Designing a minibinder against a Pasteurellaceae ABM domain-containing protein

Target sequence: MKLIKTMAAALTFATTLSAQATPIVNLFELGIQQGQVAKYDEVGTHNITTSISAEQGTLAMYSIKQKNDPNMAYMFEIYADEQAYQAHLQSAQYKAFIQSSPQILTDHKKRIALEPQFLALEFTIQVQ

Starting binder sequence: MFEHQGKTYDVSGYSLEDAEFYLGKAKNFLRFYRQALQQVQEEQKKKGLSEEEKKYLERFAKENKEQIEYVKGAIEAFEKEIEEKQ

All structures and binding outcomes here are computed predictions, and none has been tested by experiment.

1. In the starting design, our first reference, the binder's Q35 on helix 1 only grazes the target's S18, A21 and P23. What is the expected effect of Q35S on binding? Essentially none is expected, so the reference stays. Serine hydrogen-bonds to the backbone of A21, while the binder's R31 loses contact with that residue. The gain and loss may cancel.

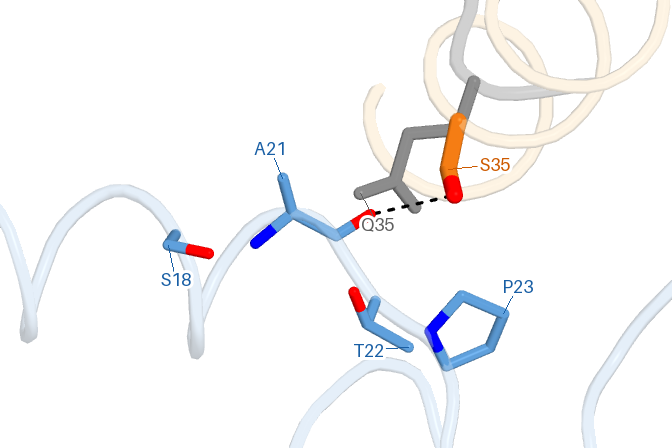
Q35S beside target S18, A21, T22 and P23, with the old side chain gray, the new one orange and target residues blue. In every panel, a dashed line is a polar contact in that particular model; the text follows the consensus of the predictions, so the two can differ.

2. The binder's Y33, on helix 1, lies against target L121 and hydrogen-bonds to the backbone of L121 and F123. Should Y33A be considered a gain-of-binding variant? No, predicted binding falls sharply, and the binder can no longer be placed reliably. Alanine lacks both the ring and the hydroxyl, which probably anchor this target loop together.

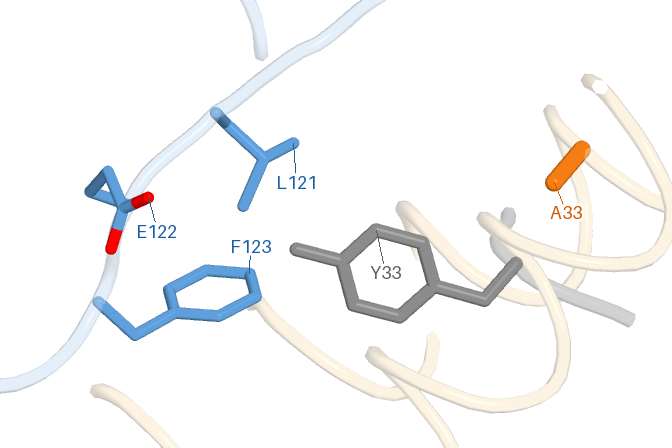
Y33A with target L121, E122 and F123.

3. The binder's E43, late in helix 1, rests against target F118. Does E43W compromise binding? Yes, severely in the prediction, which finds no dependable arrangement of the complex. An aromatic partner for F118 sounds attractive, but tryptophan may be too bulky here. The contacts do not settle the cause.

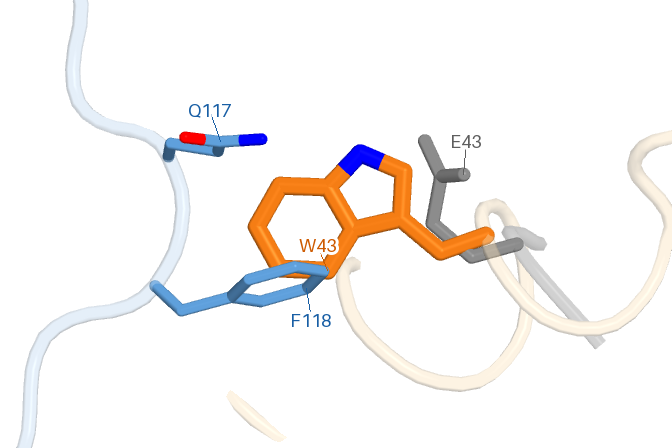
E43W near target Q117 and F118, with the variant laid onto the earlier design's pose.

4. The binder's small A26, on helix 1, sits against target F123. True or false: A26F strengthens binding. False; modelled binding gets much weaker. The new ring reaches target F123 and I125, but binder K25, R31 and F32 lose contact with F123, A21 and L121, respectively. The extra bulk probably props the helix away from the target.

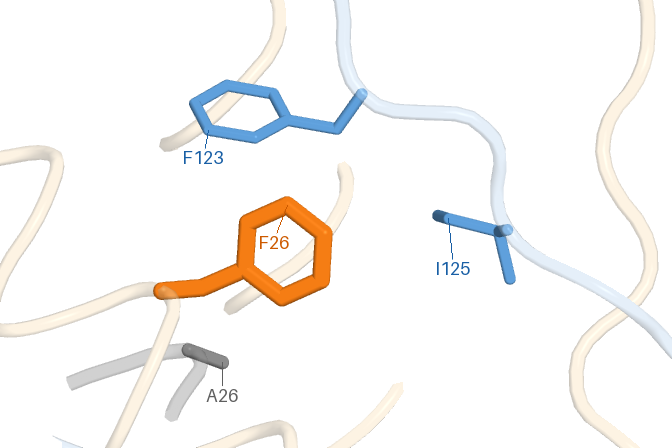
A26F with target F123 and I125.

5. The binder's Y56, on helix 2, has no lasting contact with the target. What would you expect Y56F to do to binding, if anything? It is predicted to strengthen it, and this variant becomes the reference. F56 settles against target F118, and binder Y22 and F60 gain contacts with F123 and L119, although R31 leaves A21. Removing the hydroxyl probably suits the ring to this hydrophobic patch.

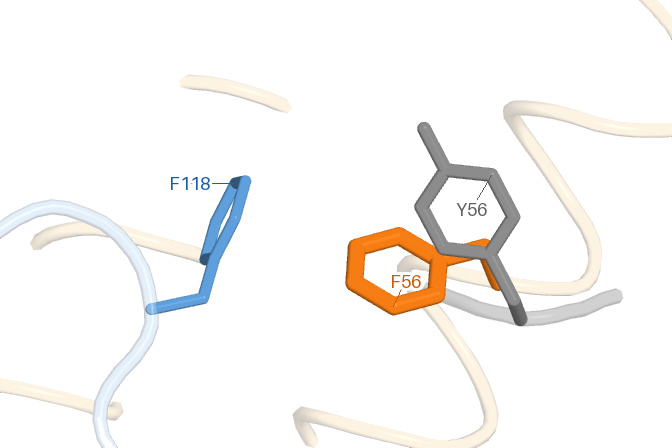
Y56F with target F118.

6. The binder's F29, on helix 1, nestles among target L59, L121, E122 and F123. How is F29E expected to affect binding? It is expected to diminish it greatly, and no convincing complex emerges. The likely cost is replacing a large ring with a negative charge among mostly nonpolar neighbors, close to the acidic E122.

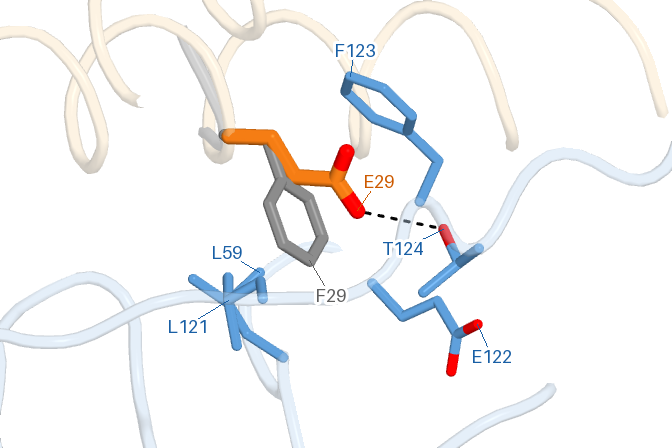
F29E with target L59, L121, E122, F123 and T124.

7. The binder's K25, on helix 1, hydrogen-bonds to the backbone of target I52, E55 and T58 and leans on Q56 and F123. Does K25R count as a gain-of-binding variant? No, it is predicted to be neutral, and the reference stands. Arginine keeps those hydrogen bonds and the Q56 contact. It loses F123, and binder Y9, Y22 and F29 each shed some packing. A long, positive donor to the backbone carbonyls seems to be what matters most.

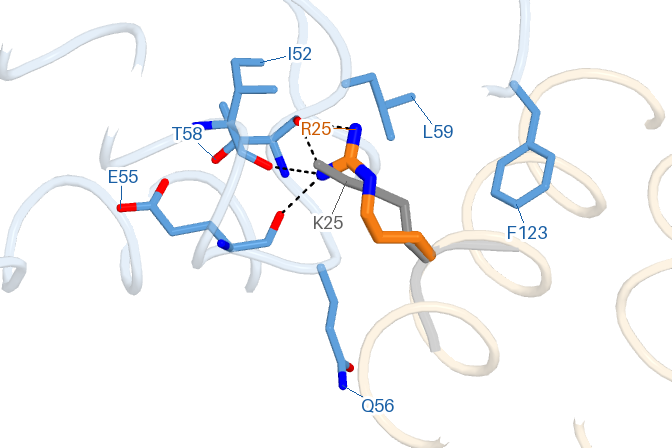
K25R with target I52, E55, Q56, T58, L59 and F123.

8. The binder's F21, on helix 1, covers target S53 through Q56, while Y70, on helix 2, touches target F123 and hydrogen-bonds to its backbone. Does F21E/Y70V compromise binding? Yes, predicted binding is badly compromised. E21 merely brushes A54 and Q56, and V70 has no stable contact. Binder Y22 shifts from F123 to I125 and A74 meets F123, apparently poor compensation for the lost rings. Neither substitution can be blamed separately.

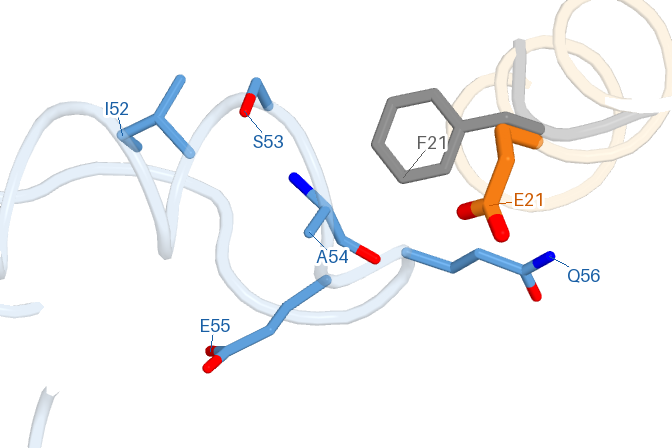
F21E with target I52, S53, A54, E55 and Q56.

9. Binder F29 contacts target L59 and L121 through F123, and F32, a helical turn away, contacts target P23, L59, L119 and L121. True or false: F29L/F32Y strengthens binding. False; computed binding is far weaker, with no trustworthy placement of the binder. Leucine may underfill its site, or the tyrosine hydroxyl may be buried without a partner. This pair cannot distinguish those possibilities.

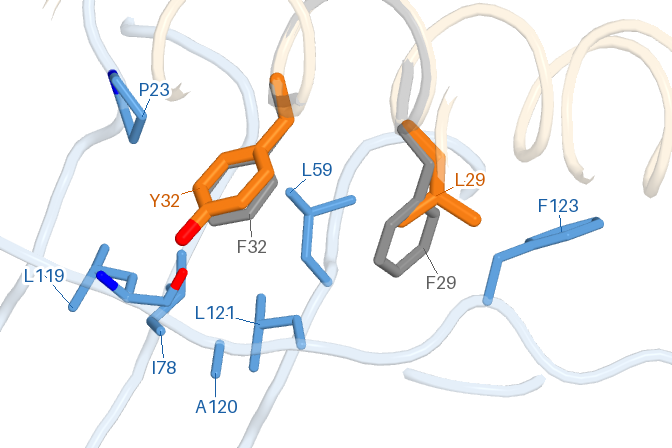
F29L/F32Y near target P23, L59, I78, L119, L121 and F123, with the variant laid onto the earlier design's pose.

10. The binder's Y9, on strand 2, touches target V127, and R31, on helix 1, forms a salt bridge with target D81. What might Y9W/R31N do to binding? The prediction is that it weakens it. W9 only skims I125 and N31 only skims A21, while binder Y70 loses its hydrogen bond to F123, and Y22 and F29 lose packing. Asparagine may be too short to reach D81, though either substitution could be responsible.

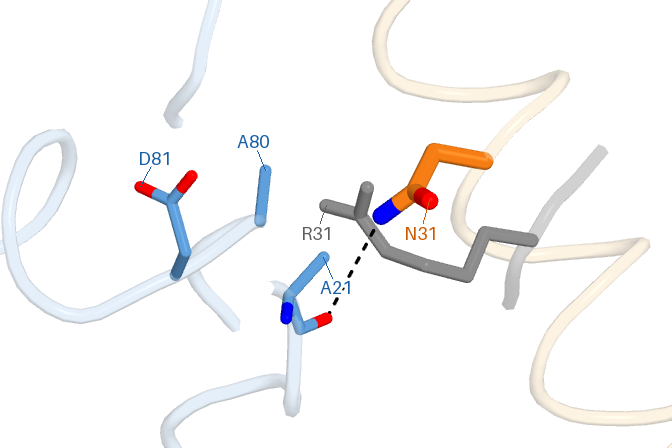
R31N with target A21, A80 and D81.

11. On helix 1, binder N28 hydrogen-bonds to the backbone of target Q56 and touches A80, while Y33 holds the backbone of target L121 and F123. What effect is expected from N28K/Y33L? Binding is expected to diminish. K28 lies along Q56, G57 and A80 without the hydrogen bond, and L33 hardly reaches L121. Binder F21, R31 and Q67 gain contacts, but these do not compensate. Given Y33A, losing the tyrosine is the likelier cause.

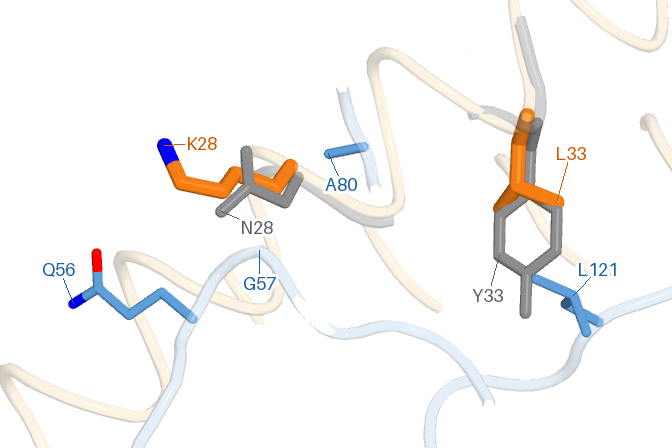
N28K/Y33L with target Q56, G57, A80 and L121, the old binder laid onto the new pose.

12. Binder F32 sits among target P23, L59, L119 and L121, and V40, further along helix 1, touches target F118. Is F32R/V40P a gain-of-binding variant? No, it loses binding in the prediction. R32 retains only L59, and P40 drops away from the target. Binder Q39 gives up its hydrogen bond to Q117 and meets F118, which E43 leaves. Both a charge in a nonpolar pocket and a proline within a helix are plausible liabilities.

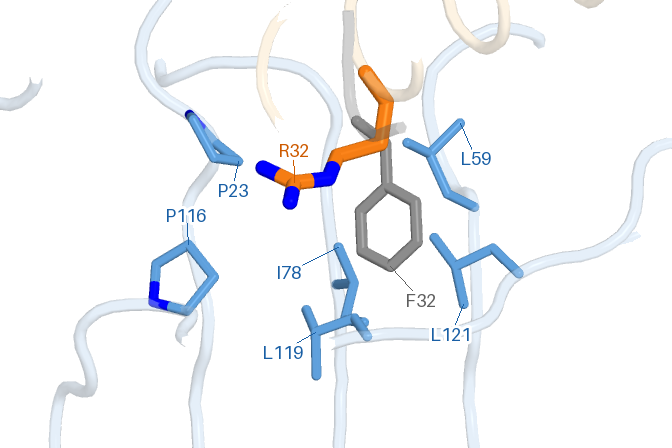
F32R with target P23, L59, I78, P116, L119 and L121.

13. Binder R31 pairs with target D81, while Q67, on helix 2, makes only glancing contact with target L121 and E122. Does R31Q/Q67K compromise binding? No, it strengthens predicted binding and becomes the reference, carrying Y56F along. Q31 hydrogen-bonds to D81 and the backbone of A80. K67 hydrogen-bonds to the backbone of L121 and forms a salt bridge with E122. Binder N28 and Y70 also gain contacts, while Y22 and F78 lose some. Better polar pairing probably explains the gain, which belongs to the two substitutions jointly.

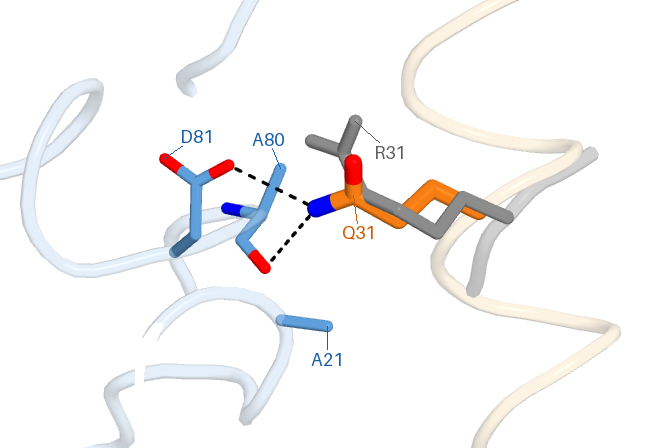
R31Q with target A21, A80 and D81.

14. Binder F29 still contacts target L59 and L121 through F123, and F56 rests on target F118. True or false: F29L/F56N strengthens binding. False; it is predicted to get weaker. L29 keeps only L59 and F123, and N56 has no persistent contact. Binder K25 leaves F123, and Y33 loses its hydrogen bond there. Both sites probably prefer a ring. A complex is still modelled with L29, hinting that F32Y contributed to the larger loss in variant 9.

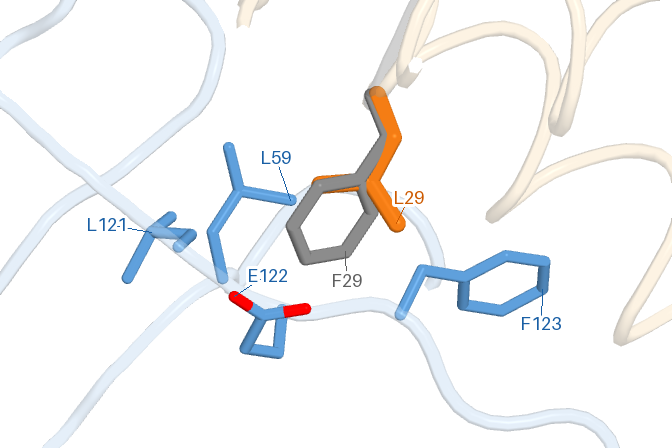
F29L with target L59, L121, E122 and F123.

15. The binder's E20, early in helix 1, has only fleeting contact with target Q56. What, if anything, should E20Q do to binding? The prediction shows next to nothing, so the reference is kept. Q20 is just as peripheral, although binder Y70 loses a hydrogen bond to the backbone of I125. The charge at this position seems unimportant.

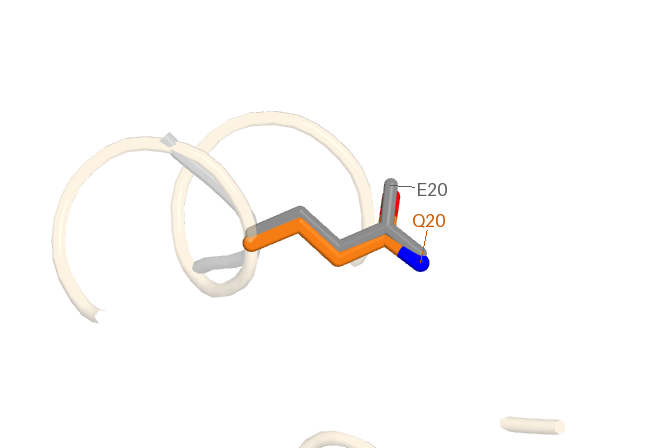
E20Q, with no target residue close enough to be drawn.

16. Binder K25 bonds to the backbone of target I52, E55 and T58, while A74, on helix 2, lightly meets target F123 and I125. What is the expected effect of K25L/A74Q? It is expected to reduce binding. L25 touches Q56 and F123 but cannot make lysine's hydrogen bonds. Q74 contacts F123, and binder Y70 loses its bond to that backbone. Binder Y22 and F78 gain I125, while F2 loses it. Since K25R keeps the bonds and is tolerated, their loss is a likely cause, though Q74 may contribute.

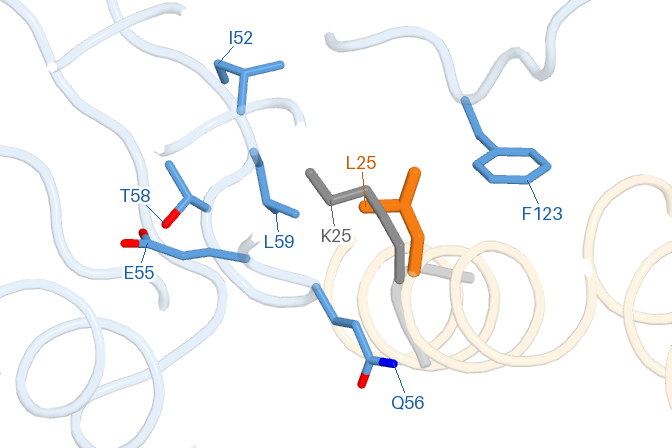
K25L with target I52, E55, Q56, T58, L59 and F123.

17. On helix 1, binder Q35 now touches target A21 and P23, while A36 has no consistent partner. Should Q35Y/A36M be considered a gain-of-binding variant? Yes, it gains predicted binding and becomes the reference. Y35 spreads across Q20, T22, P23 and P116, and M36 reaches F118 and L119. Binder E20, R34 and F78 add contacts, while Q39 and Y70 lose hydrogen bonds to P116 and I125. The larger side chains probably fill unused space, though their separate contributions are unknown.

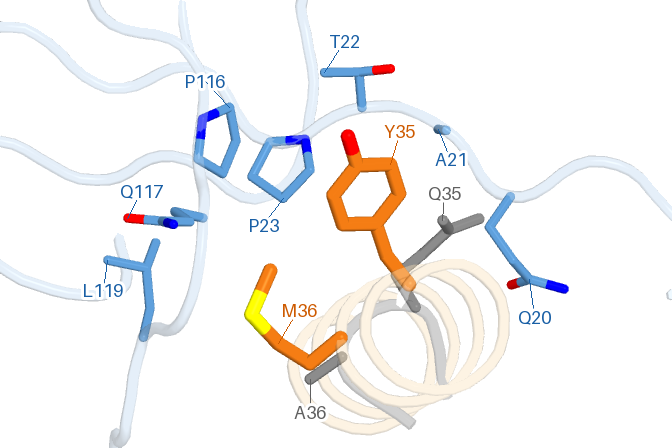
Q35Y/A36M with target Q20, A21, T22, P23, P116, Q117 and L119.

18. Binder N28 hydrogen-bonds to the backbone of target Q56 and lies against Q56, G57 and A80. Does N28A compromise binding? No, predicted binding is about the same, and the reference is unchanged. A28 only grazes those residues and L59. Binder F60 loses L119, but the backbone of binder F21 gains a hydrogen bond to Q56, perhaps compensating. Asparagine appears dispensable, which further points to Y33L in variant 11.

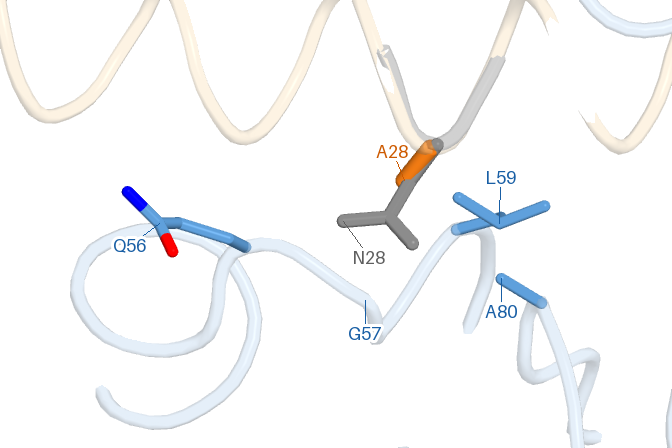
N28A with target Q56, G57, L59 and A80.

The best design overall is variant 17, which carries R31Q/Q35Y/A36M/Y56F/Q67K and is predicted to bind far better than the start, with a confidently modelled interface.

Final binder sequence: MFEHQGKTYDVSGYSLEDAEFYLGKAKNFLQFYRYMLQQVQEEQKKKGLSEEEKKFLERFAKENKEKIEYVKGAIEAFEKEIEEKQ

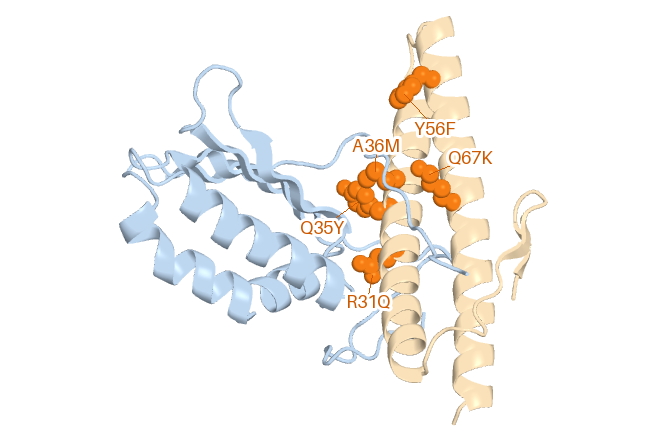
The whole final complex, with the target pale blue, the binder pale orange and side chains that differ from the start as orange spheres.

The predictions favor a binder with an aromatic core on helix 1: F29 and F32 against target L59 and L121, and Y33 bonding to the backbone of L121 and F123. Binder position 26 is best kept small, and position 25 suits lysine or arginine, which can reach the backbone of target I52, E55 and T58. Binder F21 and Y70 also appear worth keeping, although they are only tested together.

Around this core, the predictions favor phenylalanine at binder position 56 for target F118. They also favor two pairs: Y35 with M36, covering the target's P23 and F118 loops, and Q31 with K67, engaging the target's acidic D81 and E122. Binder positions 20 and 28 tolerate glutamine and alanine, respectively. The changes to avoid are large rings at 26 or 43, a negative charge at 29 and loss of the tyrosine at 33. Evidence from paired substitutions also argues against leucine at 25 or 29, polar groups at 32 and proline at 40.